# Fitting a minibinder to a cytoplasmic protein from Oceanispirochaeta

The binder covers a surface of loops, helices and strand residues on its target, a cytoplasmic protein from Oceanispirochaeta (possibly a single domain of it). Nonpolar side chains and exposed backbone make up much of this patch, with acidic groups alongside.

Target sequence: MKKVIIFAFQGEPVCFAHAMLNVLNMDEKGYETGLIIEGSACSLIGALNEPSHPQHKLYSKIISKGLLAGVCRACCHQMGTLEEAEAQGLPLLSDMAGHPPMEPWISKGYEVITL

Starting binder, 80 residues: GGQEDWSPEDYALQRRFFRFLRENPPYAKALARYLRFASIYGYIPFDSLEDVIRYIKRMPRKEFRRLMRRFERIREAAEQ

Predicted starting complex, target first:
């Protein structure tokens, strides 16, 4: 089983769209894969949840397939989206001083890709 | 110990949830992925639906309610 975890750091919508598209493509190819939302990408989660948003269906597909592995709690706080993340029931991660560490993925044999 | 915090209503919800998972494999797969990701940080292996059920039965009530909110989000997203 090929294992890839994608950490999406960039709040620029095109960058984030590519993170979501690659997770979906790898899943379709039989990879063990998932998405972690980090950094300024944490600012996007409110807008992404709006049905009129151009990327809403991609975001919903990531969630409905169980491919959202986590969202950084500290970065959501800094971006002002923590209450939105909680309201959406997103998996907030904070094990490394409020952030998700990358090391546990590496120790489990995942390739880590940052976008 | 998870059982000392649970009401009869919590157990009824749990039983309905397990029945739903058995009857709806795509949702069971999505939930198993979520729990497998959580186990990356908690070191809990999930090889079957029975492993998932066994793990959920041991959860504290607070953790179970959080899981139910997450699962409802998965269901809502699937209906988009």
């Amino acid at each position: 089983m090929k294992k890839v975890i994608i950490f999406a750091f960039q709040g620029e919508p095109v960058c984030f769209a590519h993170a979501m598209l690659n997770v979906l493509n790898m899943d379709e190819k039989g990879y063990e894969t998932g998405l972690i939302i980090e950094g300024s990408a944490c600012s996007l989660i409110g807008a992404l949840n709006e049905p009129s948003h151009p990327q809403h269906k991609l975001y919903s597909k990531i969630i409905s397939k169980g491919l959202l592995a986590g969202v950084c709690r500290a970065c959501c706080h800094q971006m002002g989206t923590l209450e939105e993340a909680e309201a959406q029931g997103l998996p907030l991660l904070s094990d490394m001083a409020g952030h998700p560490p990358m090391e546990p993925w590496i120790s489990k044999g995942y390739e880590v890709i940052t976008l | 110990g998870g059982q000392e915090d649970w009401s009869p209503e919590d157990y009824a919800l749990q039983r309905r949830f397990f029945r739903f998972l058995r009857e709806n494999p795509p949702y069971a797969k999505a939930l198993a992925r979520y729990l497998r990701f959580a186990s990356i940080y908690g070191y809990i292996p999930f090889d079957s639906l029975e492993d998932v059920i066994r793990y959920i039965k041991r959860m504290p009530r607070k953790e179970f309610r959080r899981l139910m909110r997450r699962f409802e989000r998965i269901r809502e997203a699937a209906e988009q």

The binder's helix 2 lays Phe37, Ile40 and Tyr41 against a stretch that includes the target's Leu67, Ala69, Pro104 and Trp105. Its Arg33 and Arg36 pair with target Asp27 and Glu32, while helix 4 runs past target Ile63 and Ser64.

All structures and binding changes here are a model's predictions, not experimental observations. Each step makes two swaps in the binder and is compared with the current lead, the best design so far.

## Step 1: Phe20→Glu and Tyr34→Arg

These swaps bring a large predicted gain and become the current lead. Position 20, in helix 1, has no stable contact either way, and Arg34 rests on target Pro91 as tyrosine did. The clearer change is indirect: binder Ile40 reaches target Tyr110, and binder Tyr43, in a loop, now meets target Leu93 and hydrogen-bonds to Asp95. Neither swap can be credited alone.

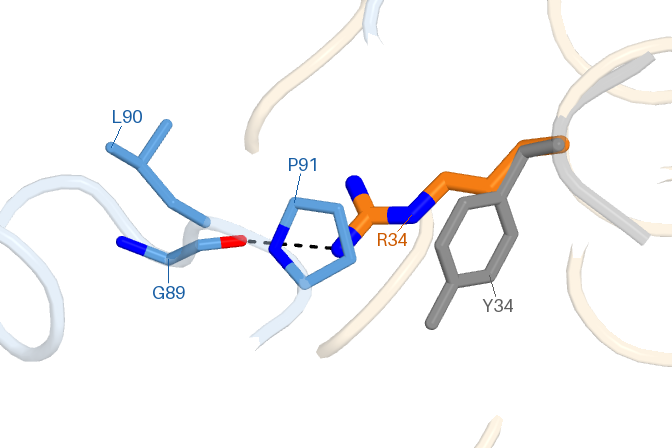
Tyr34→Arg beside target Gly89, Leu90 and Pro91, with the old side chain gray, the new one orange and target residues blue. The close-ups each come from a single predicted structure, whose polar contacts are dashed; the text counts only contacts that most of the models share.

## Step 2: Tyr41→Trp and Tyr43→His

This pair is predicted to be neutral and is not kept. Tyr41 lies among target Leu93, Pro101, Pro104 and Trp105, hydrogen-bonding to Trp105 and the Pro101 backbone. Tryptophan fills much the same site but bonds to the target's Ala69 backbone instead. His43 keeps the Asp95 bond while leaving Leu93. Other polar aromatic rings seem acceptable here.

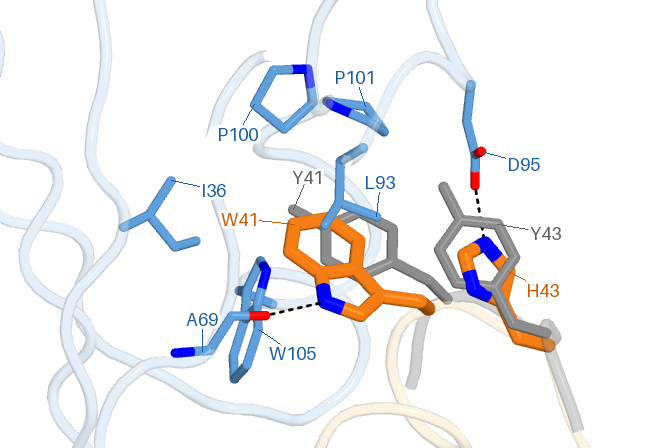
Tyr41→Trp and Tyr43→His with target Ala69, Leu93, Asp95, Pro101 and Trp105.

## Step 3: Arg33→Lys and Arg70→Lys

The two lysines leave predicted binding about unchanged, so the current lead stands. Lys33 preserves the salt bridge to target Asp27 but gives up arginine's bond to the Lys65 backbone and its contact with Leu67. Position 70, in helix 4, only grazed target Pro91. At position 33, the charge may be what matters most.

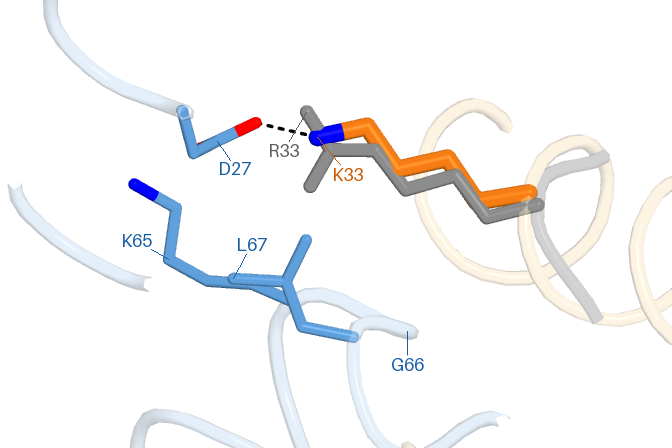
Arg33→Lys with target Asp27, Lys65, Gly66 and Leu67.

## Step 4: Ala38→Gln and Arg73→Asn

With these swaps the binder is more likely to bind, by the model, and both are carried forward. Position 38, in helix 2, makes no lasting contact before or after. In helix 4, Arg73 leaned on target Gln88, whereas the shorter Asn73 brushes Ile63 and Gln88 through Leu90. Such faint contacts do not explain the gain.

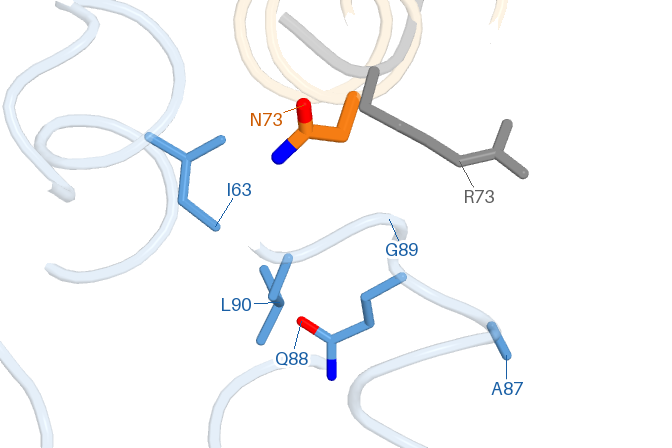
Arg73→Asn near target Ile63, Gln88, Gly89 and Leu90.

## Step 5: Arg36→Glu and Ile74→Ala

The result is a large predicted loss. Glu36 replaces a salt bridge to target Glu32 with a meeting of negative charges, and Ala74 in helix 4 scarcely reaches the target's Ser64, against which isoleucine sat. Repulsion is a plausible cause, though the lost packing may contribute.

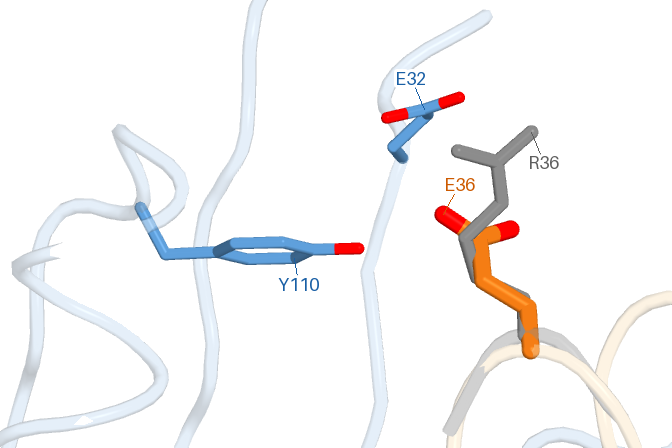
Arg36→Glu with target Glu32 and Tyr110.

## Step 6: Phe37→Leu and Tyr43→Gly

Together these are predicted to be strongly deleterious. Leu37 retains the ring's contacts with target Leu67, Ala69 and Trp105 but loses Leu68. Gly43, lacking a side chain, abandons target Leu93 and Asp95. Removing both rings probably leaves this surface poorly covered.

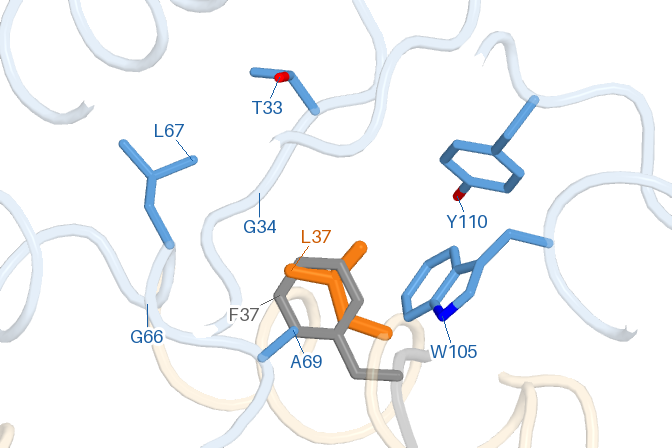
Phe37→Leu among target Leu67, Ala69 and Trp105.

## Step 7: Tyr41→Glu and Gln80→Ser

This variant is far less likely to bind, by the model, which cannot place it reliably. Glutamate would put a charge in the largely nonpolar site of Tyr41, probably at a high cost in lost hydration. At the binder's C-terminus, serine may be too short to keep glutamine's hydrogen bonds to target His56 and Ser60.

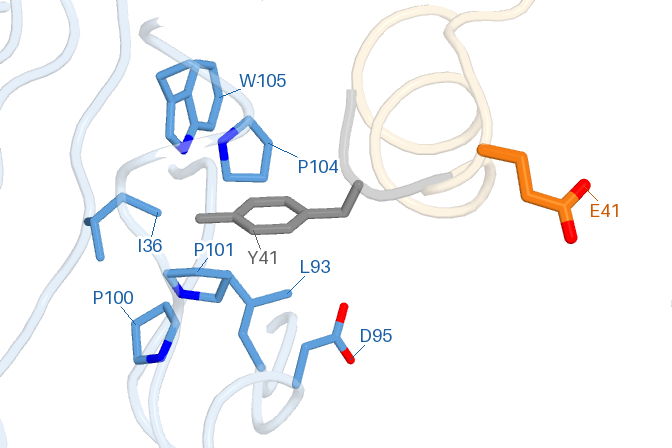
Tyr41→Glu, laid onto the earlier design's pose, with target Leu93, Pro101, Pro104 and Trp105.

## Step 8: Arg33→Tyr and Phe37→Leu

A large predicted loss follows, and the binding position becomes uncertain. Tyrosine cannot form the salt bridge that arginine and lysine make with target Asp27. Leu37 still allowed a defined complex in step 6, so losing the charge at position 33 may add to the damage.

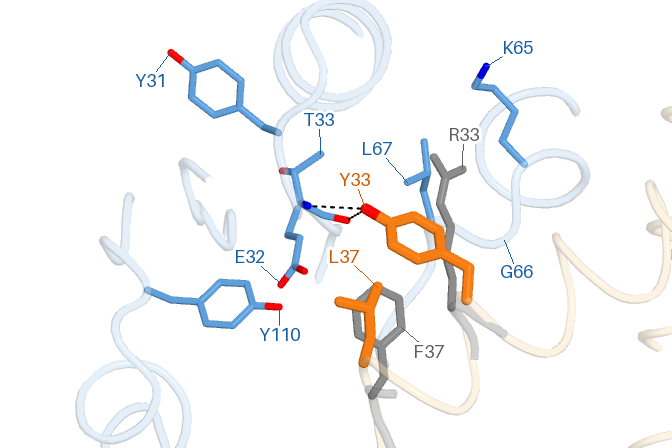
Arg33→Tyr and Phe37→Leu near target Thr33, Lys65, Gly66 and Leu67.

## Step 9: Phe37→Tyr and Tyr43→Leu

These swaps are predicted to be deleterious. Tyr37 gains a hydrogen bond to the target's Thr33 backbone but leaves Leu67 and Leu68. Leu43 still touches target Leu93, yet has no polar group to offer Asp95. The new bond apparently does not repay these losses.

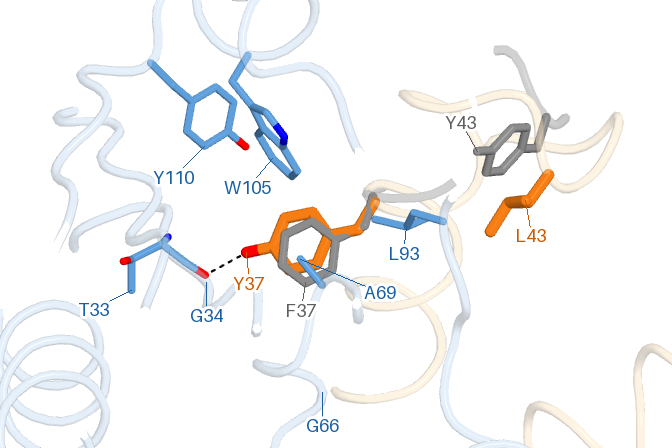
Phe37→Tyr and Tyr43→Leu with target Thr33, Gly34, Ala69, Leu93 and Trp105.

## Step 10: Ala30→Leu and Ile74→Arg

The model predicts a large loss and finds no dependable binding arrangement. In the current lead, Ala30 of helix 2 sits against target Lys65, and Ile74 against Ser64. Longer side chains may crowd this end of the target helix, although that cannot be checked without a trustworthy structure.

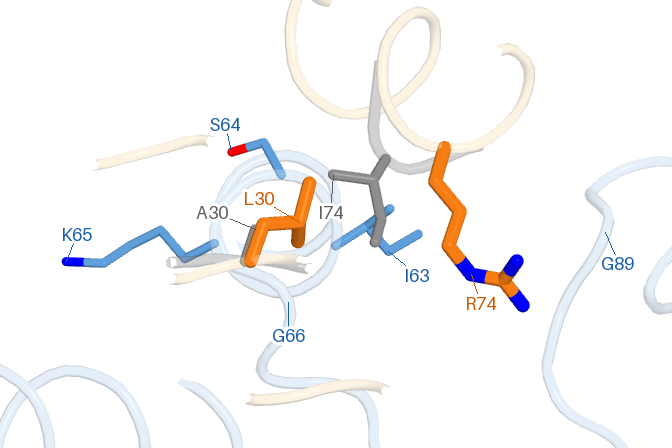
Ala30→Leu and Ile74→Arg near target Ile63, Ser64, Lys65 and Gly66.

## Step 11: Tyr43→Met and Gln80→Glu

By the model, this pair makes the binder much less likely to bind. Glu80 keeps glutamine's hydrogen bonds to target His56 and Ser60, whereas Met43 holds on to neither Leu93 nor Asp95. Position 43 is therefore the likelier cause, though the added charge at position 80 may also matter.

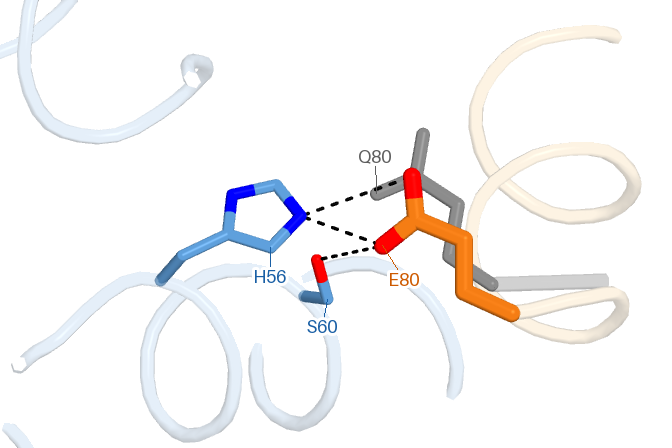
Gln80→Glu with target His56 and Ser60.

## Step 12: Tyr43→Arg and Asn73→His

Here the outcome is a predicted loss. Arg43 forms a salt bridge with target Asp95 but leaves Leu93, and His73 settles against target Gly89. Histidine at position 43 also left Leu93, without a net penalty, so a ring may suit this spot better than a flexible charged chain. His73 could also be responsible.

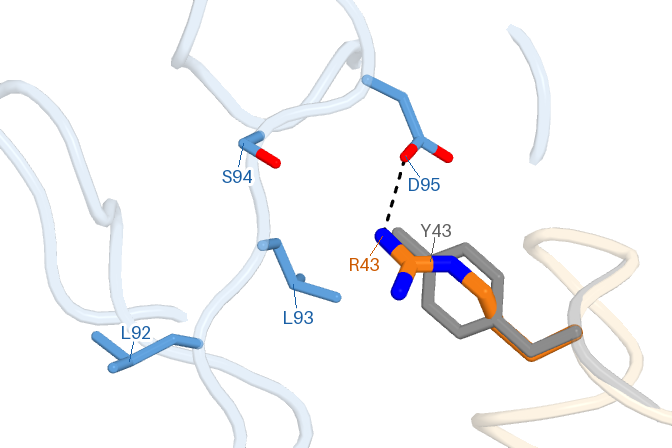
Tyr43→Arg beside target Leu93, Ser94 and Asp95.

## Step 13: Tyr41→Phe and Tyr43→Ser

This combination is predicted to be highly deleterious. Phe41 keeps tyrosine's packing but, without the hydroxyl, loses the bonds to target Pro101 and Trp105. Ser43 has a hydroxyl but appears too short to reach target Asp95. Either loss could account for the result.

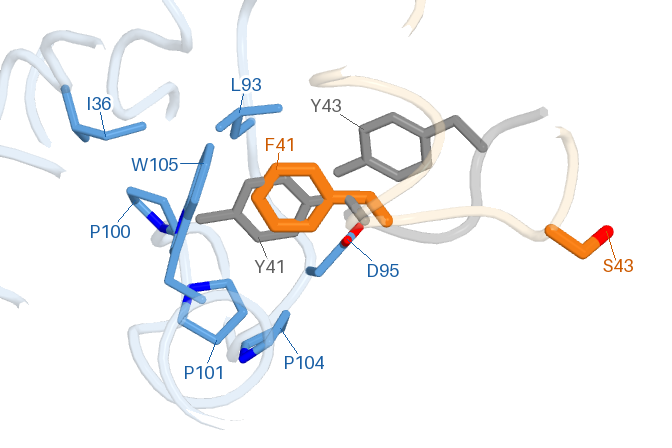
Tyr41→Phe and Tyr43→Ser with target Leu93, Asp95, Pro101, Pro104 and Trp105.

## Step 14: Ala30→Arg and Tyr41→Arg

Two arginines give a large predicted loss, with no well-defined complex. Arg30 would bring bulk and positive charge up to target Lys65. Arg41 would trade a ring for a charge among the target's prolines, which probably suits them no better than glutamate did.

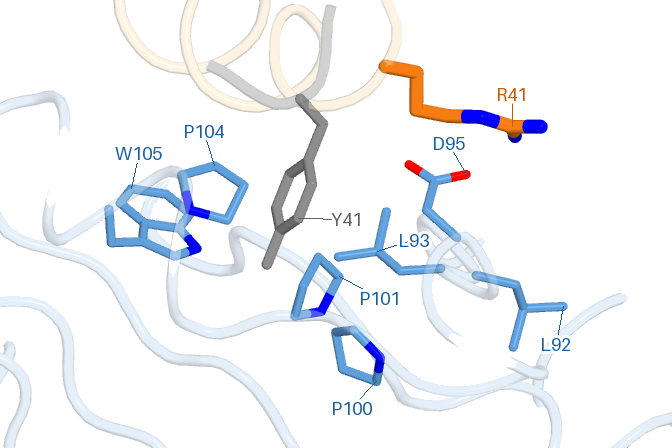
Tyr41→Arg among target Leu93, Pro100, Pro101, Pro104 and Trp105.

## Step 15: Tyr41→Asp and Ala78→Gln

The variant is much less likely to bind, by the model, and its placement is again unreliable. Ala78, in helix 4, only skimmed target Ser64. Suspicion thus falls on Asp41, which is charged and too small to fill the space that tyrosine occupied.

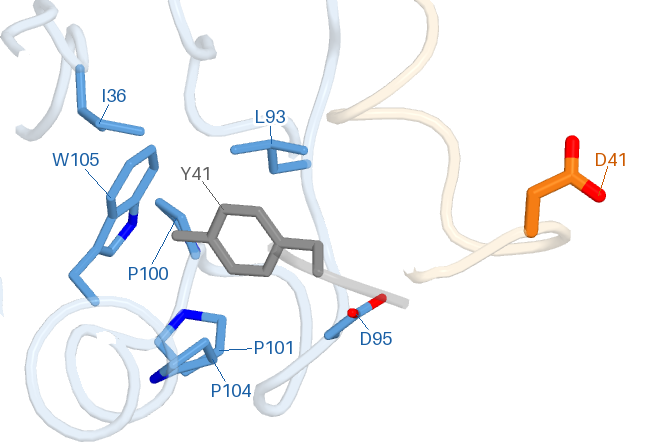
Tyr41→Asp, laid onto the earlier design's pose, with target Leu93, Pro101, Pro104 and Trp105.

## Step 16: Arg33→Lys and Phe37→Met

These swaps are predicted to be strongly deleterious, leaving the model unsure where the binder sits. Lys33 was tolerated in step 3, which points toward Met37. A flexible chain presumably cannot match the flat ring's fit between target Leu67, Ala69 and Trp105.

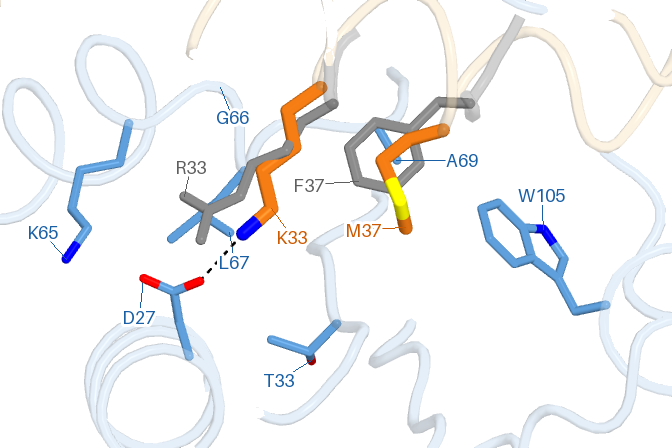
Arg33→Lys and Phe37→Met with target Asp27, Leu67, Ala69 and Trp105.

## Step 17: Arg70→Gly and Ala78→Ile

This pair is predicted to be beneficial and becomes the current lead. Arg70 had no steady partner, and Gly70 just grazes target Gln88 and Gly89. Ile78 packs against target Ser64 as binder Ile74 lets go of it. Binder Phe37 trades target Leu68 for Thr33 and Gly34, and binder Gln38 reaches Pro91. The gain may reflect this resettling, with each swap's share unknown.

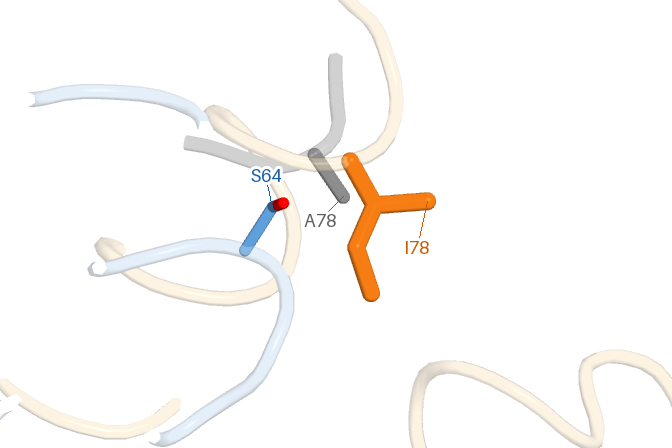
Ala78→Ile beside target Ser64.

## Step 18: Pro8→Gly and Arg36→Lys

The swaps produce a predicted loss and are set aside. Position 8, in helix 1, stays clear of the target, and Lys36 keeps the salt bridge to target Glu32. Binder Gln38 slips off Pro91, but the contacts otherwise explain little. Arginine may pair better with the carboxylate, or glycine may loosen helix 1.

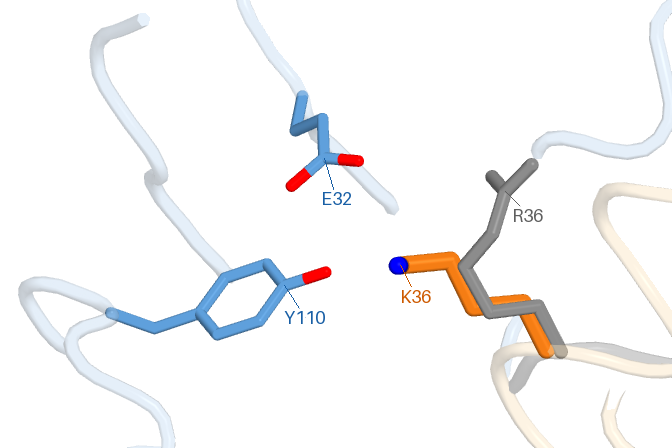
Arg36→Lys with target Glu32 and Tyr110.

## What this target asks of a binder

The best design comes from step 17 and shows a large predicted gain over the start, with a confidently modelled interface. It carries Phe20→Glu, Tyr34→Arg, Ala38→Gln, Arg70→Gly, Arg73→Asn and Ala78→Ile.

Final binder: GGQEDWSPEDYALQRRFFRELRENPPYAKALARRLRFQSIYGYIPFDSLEDVIRYIKRMPRKEFRRLMRGFENIREAIEQ

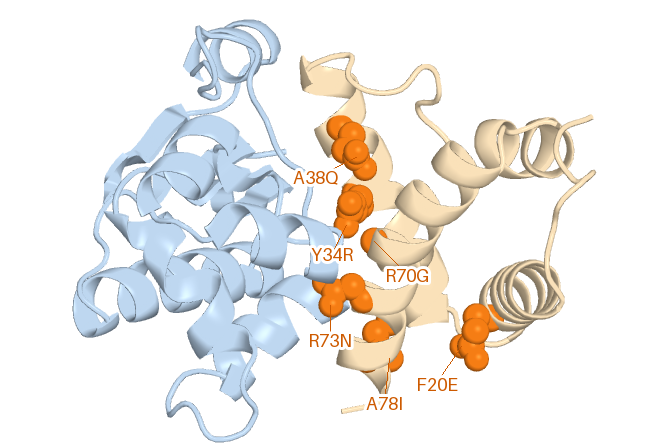
The final complex, with the target pale blue, the binder pale orange and side chains that differ from the start as orange spheres.

Because swaps came in pairs, preferences at single positions are inferences. The predictions favor an aromatic core: phenylalanine at binder position 37 against target Leu67, Ala69 and Trp105, and rings that can hydrogen-bond at 41 and 43. Tyrosine serves at both, among the target's prolines and beside its Asp95, and tryptophan with histidine does about as well.

Around that core, they favor arginine or lysine at binder position 33 for target Asp27, and arginine at 36 for Glu32. Small Ala30 fits against target Lys65, Ile78 covers Ser64, and Gln80 bonds to His56 and Ser60. Binder positions 70 and 73 do not need long basic side chains.

The predictions argue against any charge at binder position 41, an acid at 36, bulk at 30, and nonaromatic replacements at 37 or 43.